Supplementary Note: Stepwise residue replacements in a 63-residue minibinder directed at a beta-barrel domain protein

The target is an outer membrane protein beta-barrel domain-containing protein from Cytophagales.

Target sequence: MKKILLLFIFSLPVMAFAQEQSIGLRIGEPISITYKTFLDDKVSFEGMLGRGSANSTAYYRKVFDSNKPMPGAFYLNHSAGGGISLNGRVAYHEDITAEFDITEGTLLAFGGGGLQFRSINVDYAYQESPDATMVRYENKDNIDFGLEVFGGGEYYFEDQPISVFAELGLMMEIADRPGHVKLQGGIGARYHF

Starting binder sequence, the first running best: QHYSKEQQEEYKKIFLEILKEVLKEKLKNASPEEREIGKKAVEIAENGSPQEVVLILSIVIIL

In silico complex, binder last:
């Protein structure tokens, strides 16, 4: 954990912006801080900063085999920590309060898409050839970029600056493992200004 | 959506209490240096805007 980064983040001023804005937290994958602002009555922009889980062993083996540190390198294993994710996304919202016979508060359905950037540090252990006995190590920042689509619902409490939401989505990688698809999403809450 | 300054200050107090409880739990086994960082975070939140408290709380929960 980057405890020194915690102090840096806490010293940054939070700027107030006009329009319908919120700051929130999503528990899920990636676990994220979210900033959301409405561009008009229906369309929002959202920025997210999060921490995602490492990928599978098969994922990293394939990445290693596609980007070997030397010809003939033989993958042994890897060690990866949690990564940093950054999202920019746009969503369309539809008020579905009446469809659910809700008499207090507001329920919005939403759907949209966006971009996701991820960075995770991976330590690979390998041999120079299958017959070698000496273990070698290579540390790499595993950087990825992808497209996401997502949908969900957000419930706004009556007369309170709080909403809760649930969402589910897919992310398709373009860079690290092109075509690899990940399930993402979670549940969360937002405080509105 | 228009929320009064009084309502925002009320929620700031709630989030600040939550922040203190979350930090107490997360810092149980922390080093003295980490505990000092936690105390600084509370001081910043106590003197900050409601938006700053929510941001700090969100960061603490994630980390």
């Amino acid at each position: 954990m980057k405890k020194i980064l915690l102090l840096f983040i806490f010293s940054l001023p939070v700027m107030a912006f006009a329009q319908e804005q919120s700051i929130g937290l999503r528990i899920g994958e990636p676990i994220s801080i979210t900033y959301k602002t409405f561009l008009d009555d229906k369309v929002s922009f959202e920025g997210m900063l999060g921490r995602g889980s490492a990928n599978s062993t098969a994922y990293y083996r394939k990445v290693f085999d596609s980007n070997k540190p030397m010809p003939g390198a033989f993958y042994l294993n890897h060690s990866a920590g949690g990564g940093i994710s950054l999202n920019g996304r746009v969503a369309y919202h539809e008020d579905i309060t009446a469809e659910f016979d809700i008499t207090e508060g507001t329920l919005l359905a939403f759907g949209g898409g966006g971009l996701q950037f991820r960075s995770i540090n991976v330590d690979y252990a390998y041999q120079e050839s299958p017959d070698a006995t000496m273990v070698r190590y290579e540390n790499k920042d595993n950087i990825d970029f992808g497209l996401e689509v997502f949908g969900g619902g957000e419930y706004y409490f009556e007369d309170q600056p709080i909403s809760v939401f649930a969402e589910l989505g897919l992310m398709m990688e373009i860079a690290d493992r092109p075509g690899h698809v990940k399930l993402q999403g979670g549940i969360g809450a937002r405080y509105h200004f | 959506q228009h929320y009064s300054k009084e309502q925002q200050e009320e929620y700031k107090k709630i989030f600040l209490e939550i922040l203190k409880e979350v930090l107490k739990e997360k810092l149980k086994n922390a080093s003295p240096e980490e505990r000092e960082i936690g105390k600084k975070a509370v001081e910043i939140a106590e003197n900050g805007s409601p938006q700053e408290v929510v941001l700090i709380l969100s960061i603490v929960i994630i980390l």

All structures described here, and the effect assigned to each sequence change, were inferred by computation; none was measured.

Step 1 placed tryptophan in place of Tyr3, in the binder's N-terminal loop. The tyrosine side chain hydrogen-bonded to the backbone of target Gln160 and lay against Gln160, Pro161 and His192. On the matter of this replacement, binding was predicted to be unaffected, and the running best was kept. Trp3 gave up the hydrogen bond and His192 but gained Asp159 while holding Gln160 and Pro161. Its broad aromatic surface probably offset the lost polar contact.

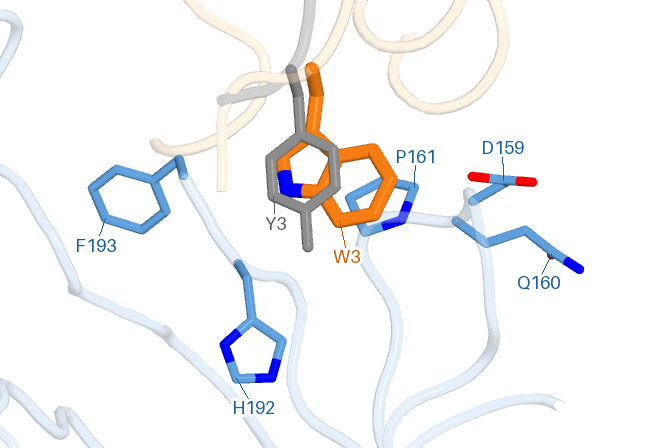
Close-up of tryptophan (orange) in place of Tyr3 (gray), with target residues Asp159, Gln160, Pro161, His192 and Phe193 in blue. The close-ups each come from a single predicted structure, whose polar contacts are dashed; the description keeps to bonds found in a majority of the models.

Step 2 combined leucine in place of Tyr3, phenylalanine in place of Gln8 and methionine in place of Gln51. Tyr3 held the contacts just described, Gln8 on helix 1 only grazed target Tyr191, and Gln51 on helix 3 lay against target Phe193. Once the three replacements were introduced, the binder became, by prediction, a weaker binder, and none was carried forward. The variant's placement was too uncertain for new contacts to be read. Leucine has neither a hydroxyl nor a ring to replace those of tyrosine, which may have contributed, but the three effects cannot be separated.

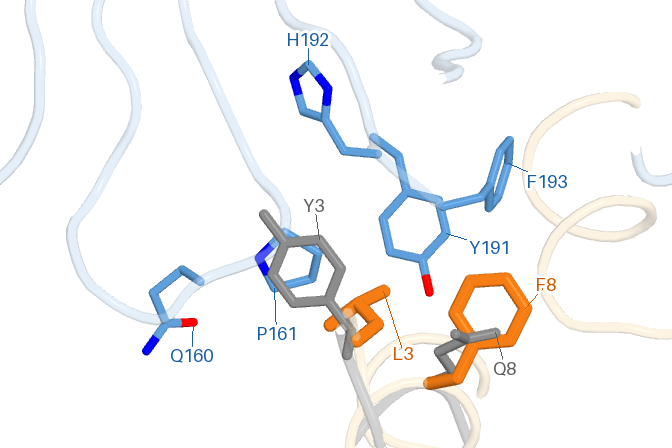
Close-up of leucine in place of Tyr3 and phenylalanine in place of Gln8, laid onto the earlier design's pose, with target residues Gln160, Pro161, Tyr191, His192 and Phe193.

Step 3 paired glutamate in place of Gln1 with histidine in place of Ile59. Gln1 sat at the edge of the interface near target Glu20, whereas Ile59, on helix 3, packed against target Ile33. The pair was predicted likely to disfavor complex formation, and the running best stood. No reliable new contacts emerged. A negative charge near Glu20 and a polar ring facing Ile33 are both plausible liabilities, with no way to apportion the loss.

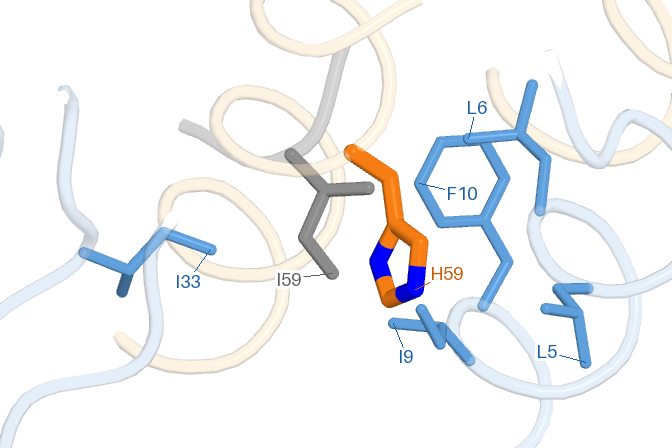
Close-up of histidine in place of Ile59, laid onto the earlier design's pose, with target residues Leu5, Leu6, Ile9, Phe10 and Ile33.

Step 4 joined tryptophan in place of Tyr3 to isoleucine in place of Phe15. Tyr3 contacted Gln160, Pro161 and His192 of the target; Phe15, on helix 1, contacted its Tyr191. Binding to the target was examined for the double variant, and the predicted result was a loss relative to the running best, which was retained. The modelled pose was not dependable. Since Trp3 alone had been neutral in this same background, suspicion falls on Ile15 or on the combination, though the contacts do not show why.

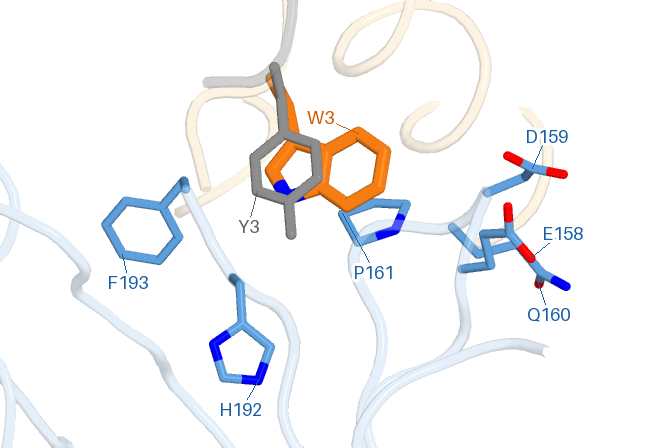
Close-up of tryptophan in place of Tyr3, with target residues Glu158, Asp159, Gln160, Pro161, His192 and Phe193.

Step 5 introduced glutamate in place of Tyr3 as a single change, at the site of the hydrogen bond to the Gln160 backbone and the packing on Gln160, Pro161 and His192. Computed for this replacement: weaker binding to the target. Tyr3 was therefore kept. The new side chain had no trustworthy placement. Glutamate lacks an aromatic ring and brings a negative charge to a target loop that contains Asp159, a likely source of the penalty.

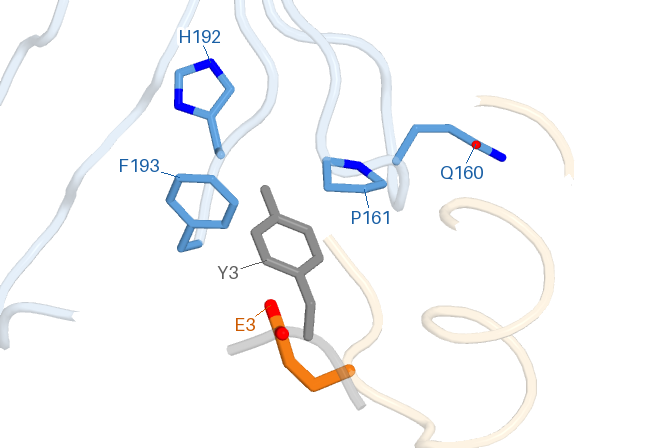
Close-up of glutamate in place of Tyr3, laid onto the earlier design's pose, with target residues Gln160, Pro161, His192 and Phe193.

Step 6 combined histidine in place of Tyr3 with isoleucine in place of Gln51. The first residue contacted Gln160, Pro161 and His192 of the target, the second its Phe193. Annotation for the pair: affinity-reducing, as predicted, and neither change was retained. No firm contacts could be assigned to either new residue. Histidine's ring is smaller than tyrosine's and may have covered the loop less well, but the contribution of Ile51 remains unknown.

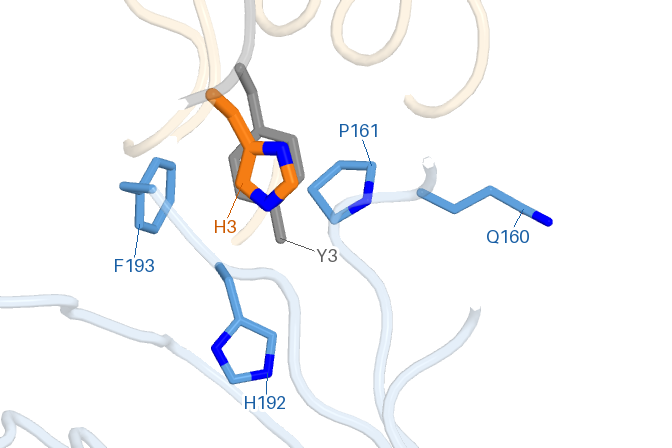
Close-up of histidine in place of Tyr3, with target residues Gln160, Pro161, His192 and Phe193.

Step 7 placed histidine in place of Tyr11 and isoleucine in place of Phe15, both on helix 1. Tyr11 hydrogen-bonded to target Gln160 and packed on Pro161, Ile162 and Tyr191; Phe15 also met Tyr191. On the matter of this pair, binding was predicted to suffer, and the running best was unchanged. The resulting pose was again unclear. Histidine offers less aromatic surface than tyrosine, a possible factor, although the two changes were not resolved.

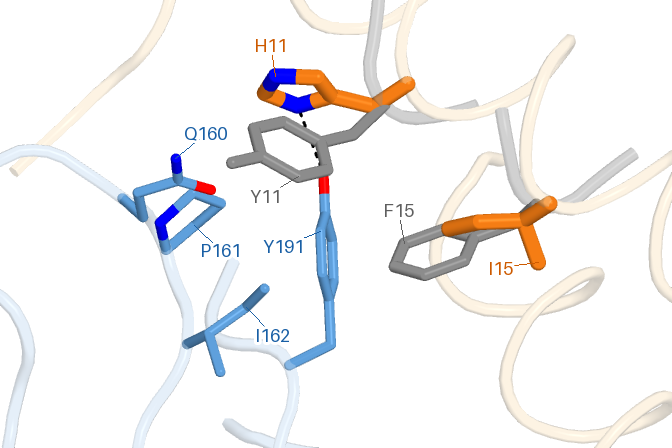
Close-up of histidine in place of Tyr11 and isoleucine in place of Phe15, with target residues Gln160, Pro161, Ile162 and Tyr191.

Step 8 introduced proline alone in place of Ile59, the helix 3 residue resting on target Ile33. Once it was introduced, the binder became a weaker binder by prediction, and Ile59 was kept. Contacts at Pro59 could not be assigned with confidence. Proline tends to disrupt a helix when placed well inside one, which probably accounts for the loss.

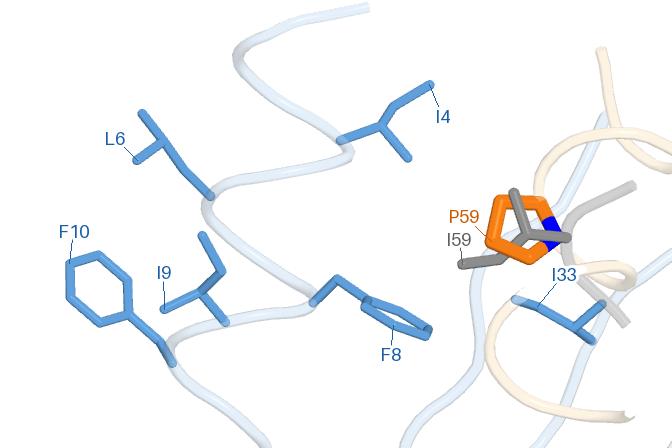
Close-up of proline in place of Ile59, with target residues Ile4, Leu6, Phe8, Ile9, Phe10 and Ile33.

Step 9 introduced valine in place of Gln7, at the start of helix 1. The glutamine side chain hydrogen-bonded to the backbone of target Asp159 and packed on Pro161. The replacement was predicted likely to favor complex formation, by a large margin, and Val7 entered the running best. Val7 kept Pro161 but lost the hydrogen bond, and Tyr3 no longer touched His192. A small nonpolar side chain probably suits the proline surface better than an amide that must shed water to be buried.

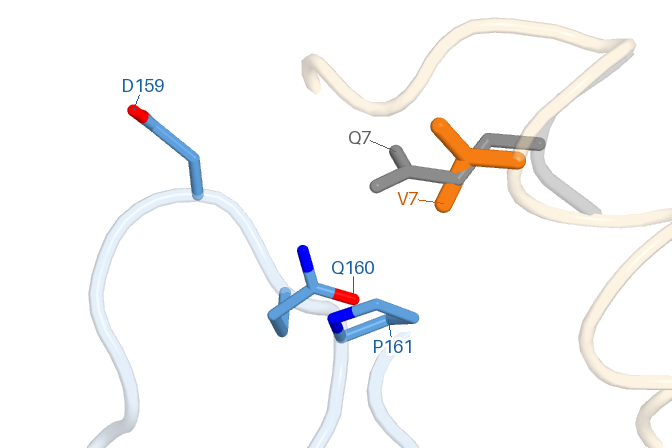
Close-up of valine in place of Gln7, with target residues Asp159, Gln160 and Pro161.

Step 10 combined tyrosine in place of Gln8, valine in place of Ile61 and tryptophan in place of Leu63. Gln8 grazed target Tyr191, Ile61 packed on target Leu25, and Leu63, in the C-terminal loop, brushed target Arg51. Binding to the target was examined for the triple variant, and the predicted result was a loss relative to the running best, so all three were dropped. Yet Tyr8 gained Pro161, Tyr191 and Phe193 and a hydrogen bond to the His192 backbone. Val61 kept Leu25, while Trp63 found no lasting partner. The binder also shifted, bringing Tyr3 to Asp159 and Ser58 to Leu25. These contacts do not explain the loss.

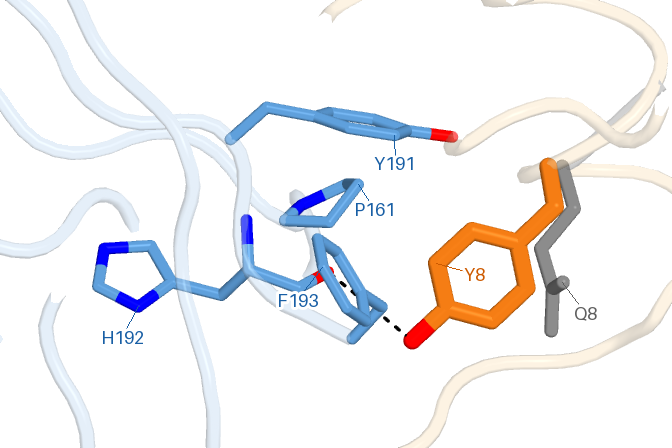
Close-up of tyrosine in place of Gln8, the old binder laid onto the new pose, with target residues Pro161, Tyr191, His192 and Phe193.

Step 11 brought together tryptophan in place of Tyr11, proline in place of Gln51 and phenylalanine in place of Ser58. Tyr11 hydrogen-bonded to Gln160 and packed on Gln160, Pro161, Ile162 and Tyr191; Gln51 met Phe193, and Ser58 met Ile33, all in the target. Computed for the three together: tighter binding to the target. All were carried forward alongside Val7. Trp11 kept the hydrogen bond and every packing partner except Gln160, Pro51 kept Phe193, and Phe58 added Ile23, Gly24 and Leu25 to Ile33. Added nonpolar surface may have helped, but no single replacement can be credited.

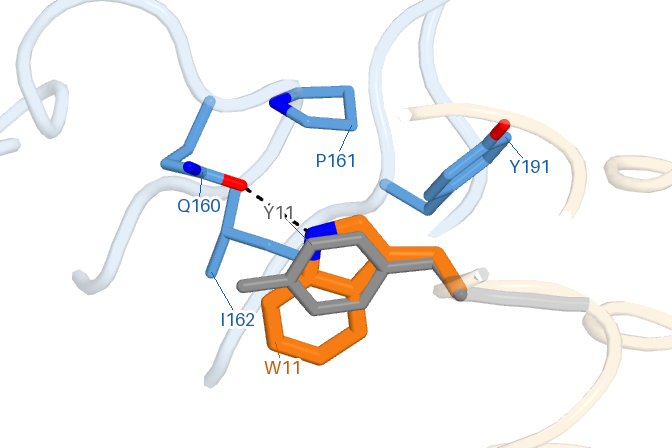
Close-up of tryptophan in place of Tyr11, the old binder laid onto the new pose, with target residues Gln160, Pro161, Ile162 and Tyr191.

Step 12 returned to position 3 in this new background, with tryptophan in place of Tyr3. The tyrosine now packed on Asp159, Gln160 and Pro161 and hydrogen-bonded to the Gln160 backbone. Annotation for the replacement: affinity-neutral, as predicted, and Tyr3 stayed. Trp3 kept the packing without the hydrogen bond. In a slightly shifted pose, Trp11 gained Gln160 and binder Leu55 lost target Ile23. As before, aromatic surface appears to compensate for the missing polar contact.

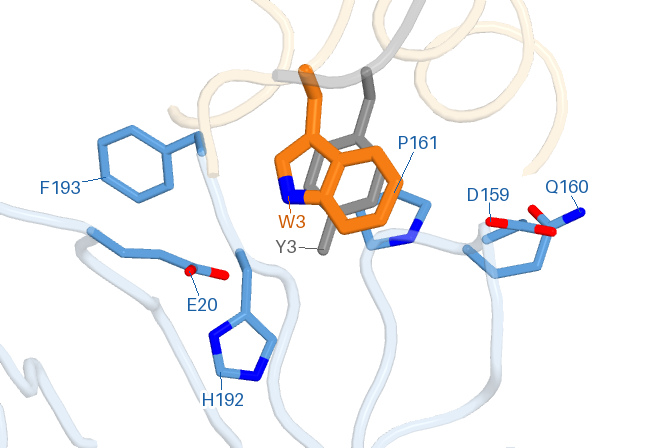
Close-up of tryptophan in place of Tyr3, with target residues Glu20, Asp159, Gln160, Pro161, His192 and Phe193.

Step 13 paired isoleucine in place of Val54 with tryptophan in place of Leu55, on helix 3. Val54 touched target Ile23 and Tyr191, and Leu55 touched Ile23. On the matter of this pair, binding was predicted to suffer severely, and both were discarded. Ile54 kept its partners and Trp55 added Met15 and Ile33, but Phe15 lost Ile162 and Ile62 lost Ile31. The added bulk may have disturbed neighboring packing, though the pair was not separated.

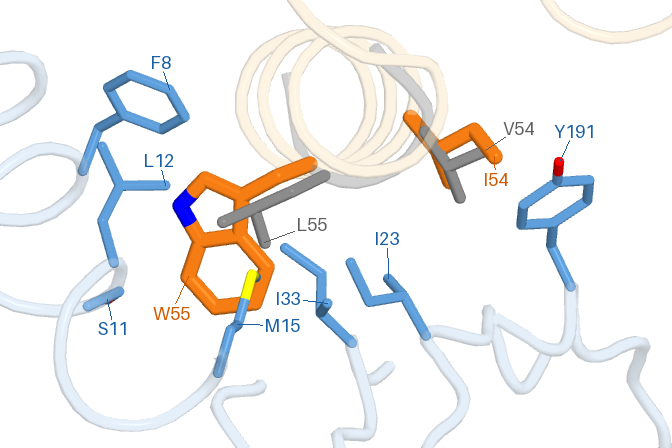
Close-up of tryptophan in place of Leu55 and isoleucine in place of Val54, with target residues Phe8, Ser11, Leu12, Met15, Ile23, Ile33 and Tyr191.

Step 14 combined asparagine in place of Gln1, isoleucine in place of Gln8 and tyrosine in place of Ile59. The backbone of Gln1 hydrogen-bonded to target Glu20, Gln8 skimmed Tyr191, and Ile59 packed on Ile33. Once these were introduced, the binder became a far weaker binder by prediction, and the running best was unchanged. The new side chains could not be placed reliably. Tyrosine is bulkier and more polar than isoleucine, a possible handicap against Ile33, but the blame cannot be divided.

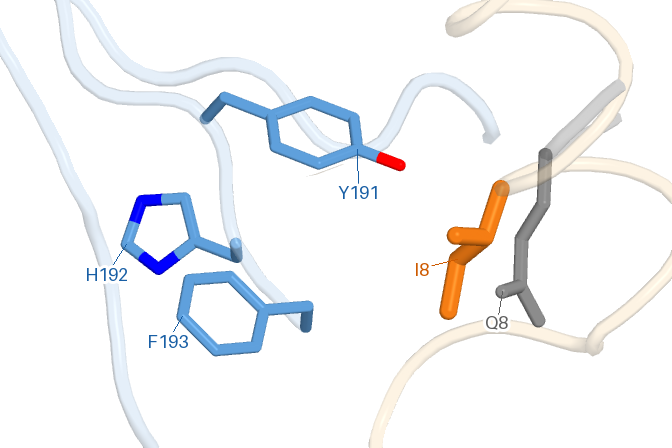
Close-up of isoleucine in place of Gln8, with target residues Tyr191, His192 and Phe193.

Step 15 paired isoleucine in place of Phe15 with serine in place of Phe58, the latter restoring the starting residue. Phe15 packed on target Ile162 and Tyr191, and Phe58 on Ile23, Gly24, Leu25 and Ile33. The pair was predicted likely to favor complex formation, and both changes joined the running best. Ile15 kept only Tyr191 and Ser58 only Ile33. With a shift in pose, Val54 exchanged Tyr191 for Gly24, and Ile61 lost Leu25. Contact loss does not explain a gain; smaller side chains may have allowed a better overall fit.

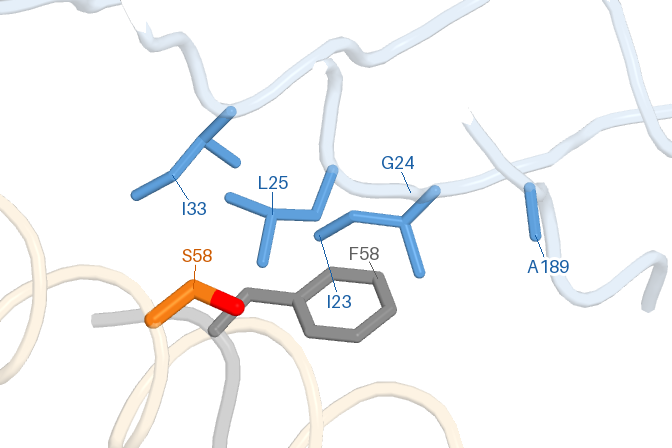
Close-up of serine in place of Phe58, with target residues Ile23, Gly24, Leu25, Ile33 and Ala189.

Step 16 combined tyrosine in place of Trp11, methionine in place of Glu52 and alanine in place of Ser58. Trp11 hydrogen-bonded to Gln160 and packed on Pro161, Ile162 and Tyr191; Glu52 had no lasting target contact, and Ser58 packed on Ile33. Binding to the target was examined for the triple variant, and the predicted result was a large loss relative to the running best, which was retained. Tyr11 kept the hydrogen bond and all packing while adding Gln160, Met52 still touched nothing steadily, and Ala58 gained Leu25. Val54 regained Tyr191 but lost Gly24, and Ile61 regained Leu25. The contacts therefore leave the loss unexplained, though the smaller ring at position 11 may have contributed.

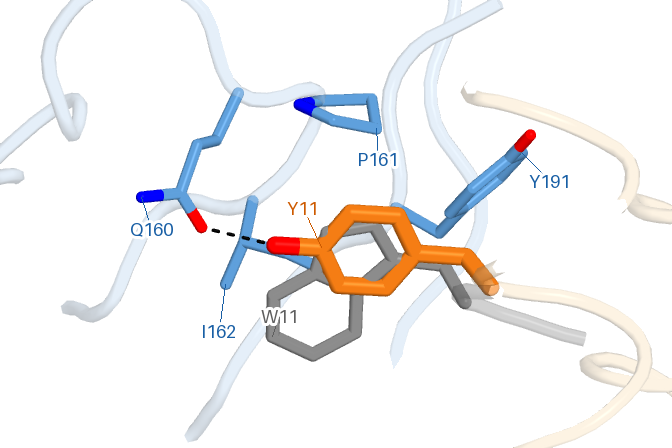
Close-up of tyrosine in place of Trp11, with target residues Gln160, Pro161, Ile162 and Tyr191.

The overall best was the design reached at step 15, predicted to bind far more tightly than the starting design. It differs from the start by Val7, Trp11, Ile15 and Pro51.

Final binder sequence: QHYSKEVQEEWKKIILEILKEVLKEKLKNASPEEREIGKKAVEIAENGSPPEVVLILSIVIIL

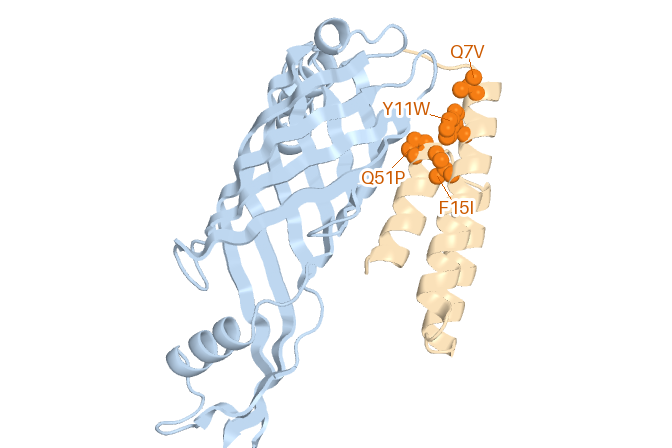
The whole final complex, target in pale blue and binder in pale orange, with the side chains that differ from the start shown as orange spheres.

Taken together, the predictions favor a binder that covers two regions of this target. At the loop formed by Asp159, Gln160 and Pro161, position 3 needs a large aromatic residue: tyrosine and tryptophan were equivalent in both backgrounds, glutamate alone was worse, and leucine and histidine appeared only in weaker combinations. Position 7 favors small and nonpolar valine against Pro161, the clearest single gain. Position 11 favors a large aromatic residue able to hydrogen-bond to Gln160, with tryptophan probably preferred to tyrosine, although it was never tested alone. Near Tyr191 and Phe193, isoleucine at position 15 and proline at position 51 belong to the best design, but the value of each is uncertain; isoleucine at position 15 also appeared in two weaker combinations in the starting background.

Along the strands bearing Ile23, Leu25 and Ile33, helix 3 needs modest nonpolar side chains at positions 54, 55, 59 and 62, with small serine adequate at position 58. Isoleucine at position 59 is best left alone: proline weakened predicted binding by itself, and histidine and tyrosine did so in combinations. The predictions also advise against negative charge at position 3, proline deep within helix 3 and, more tentatively, tryptophan at position 55. Added contacts alone are a poor guide, since steps 10, 13 and 16 gained some and were still predicted to bind less well.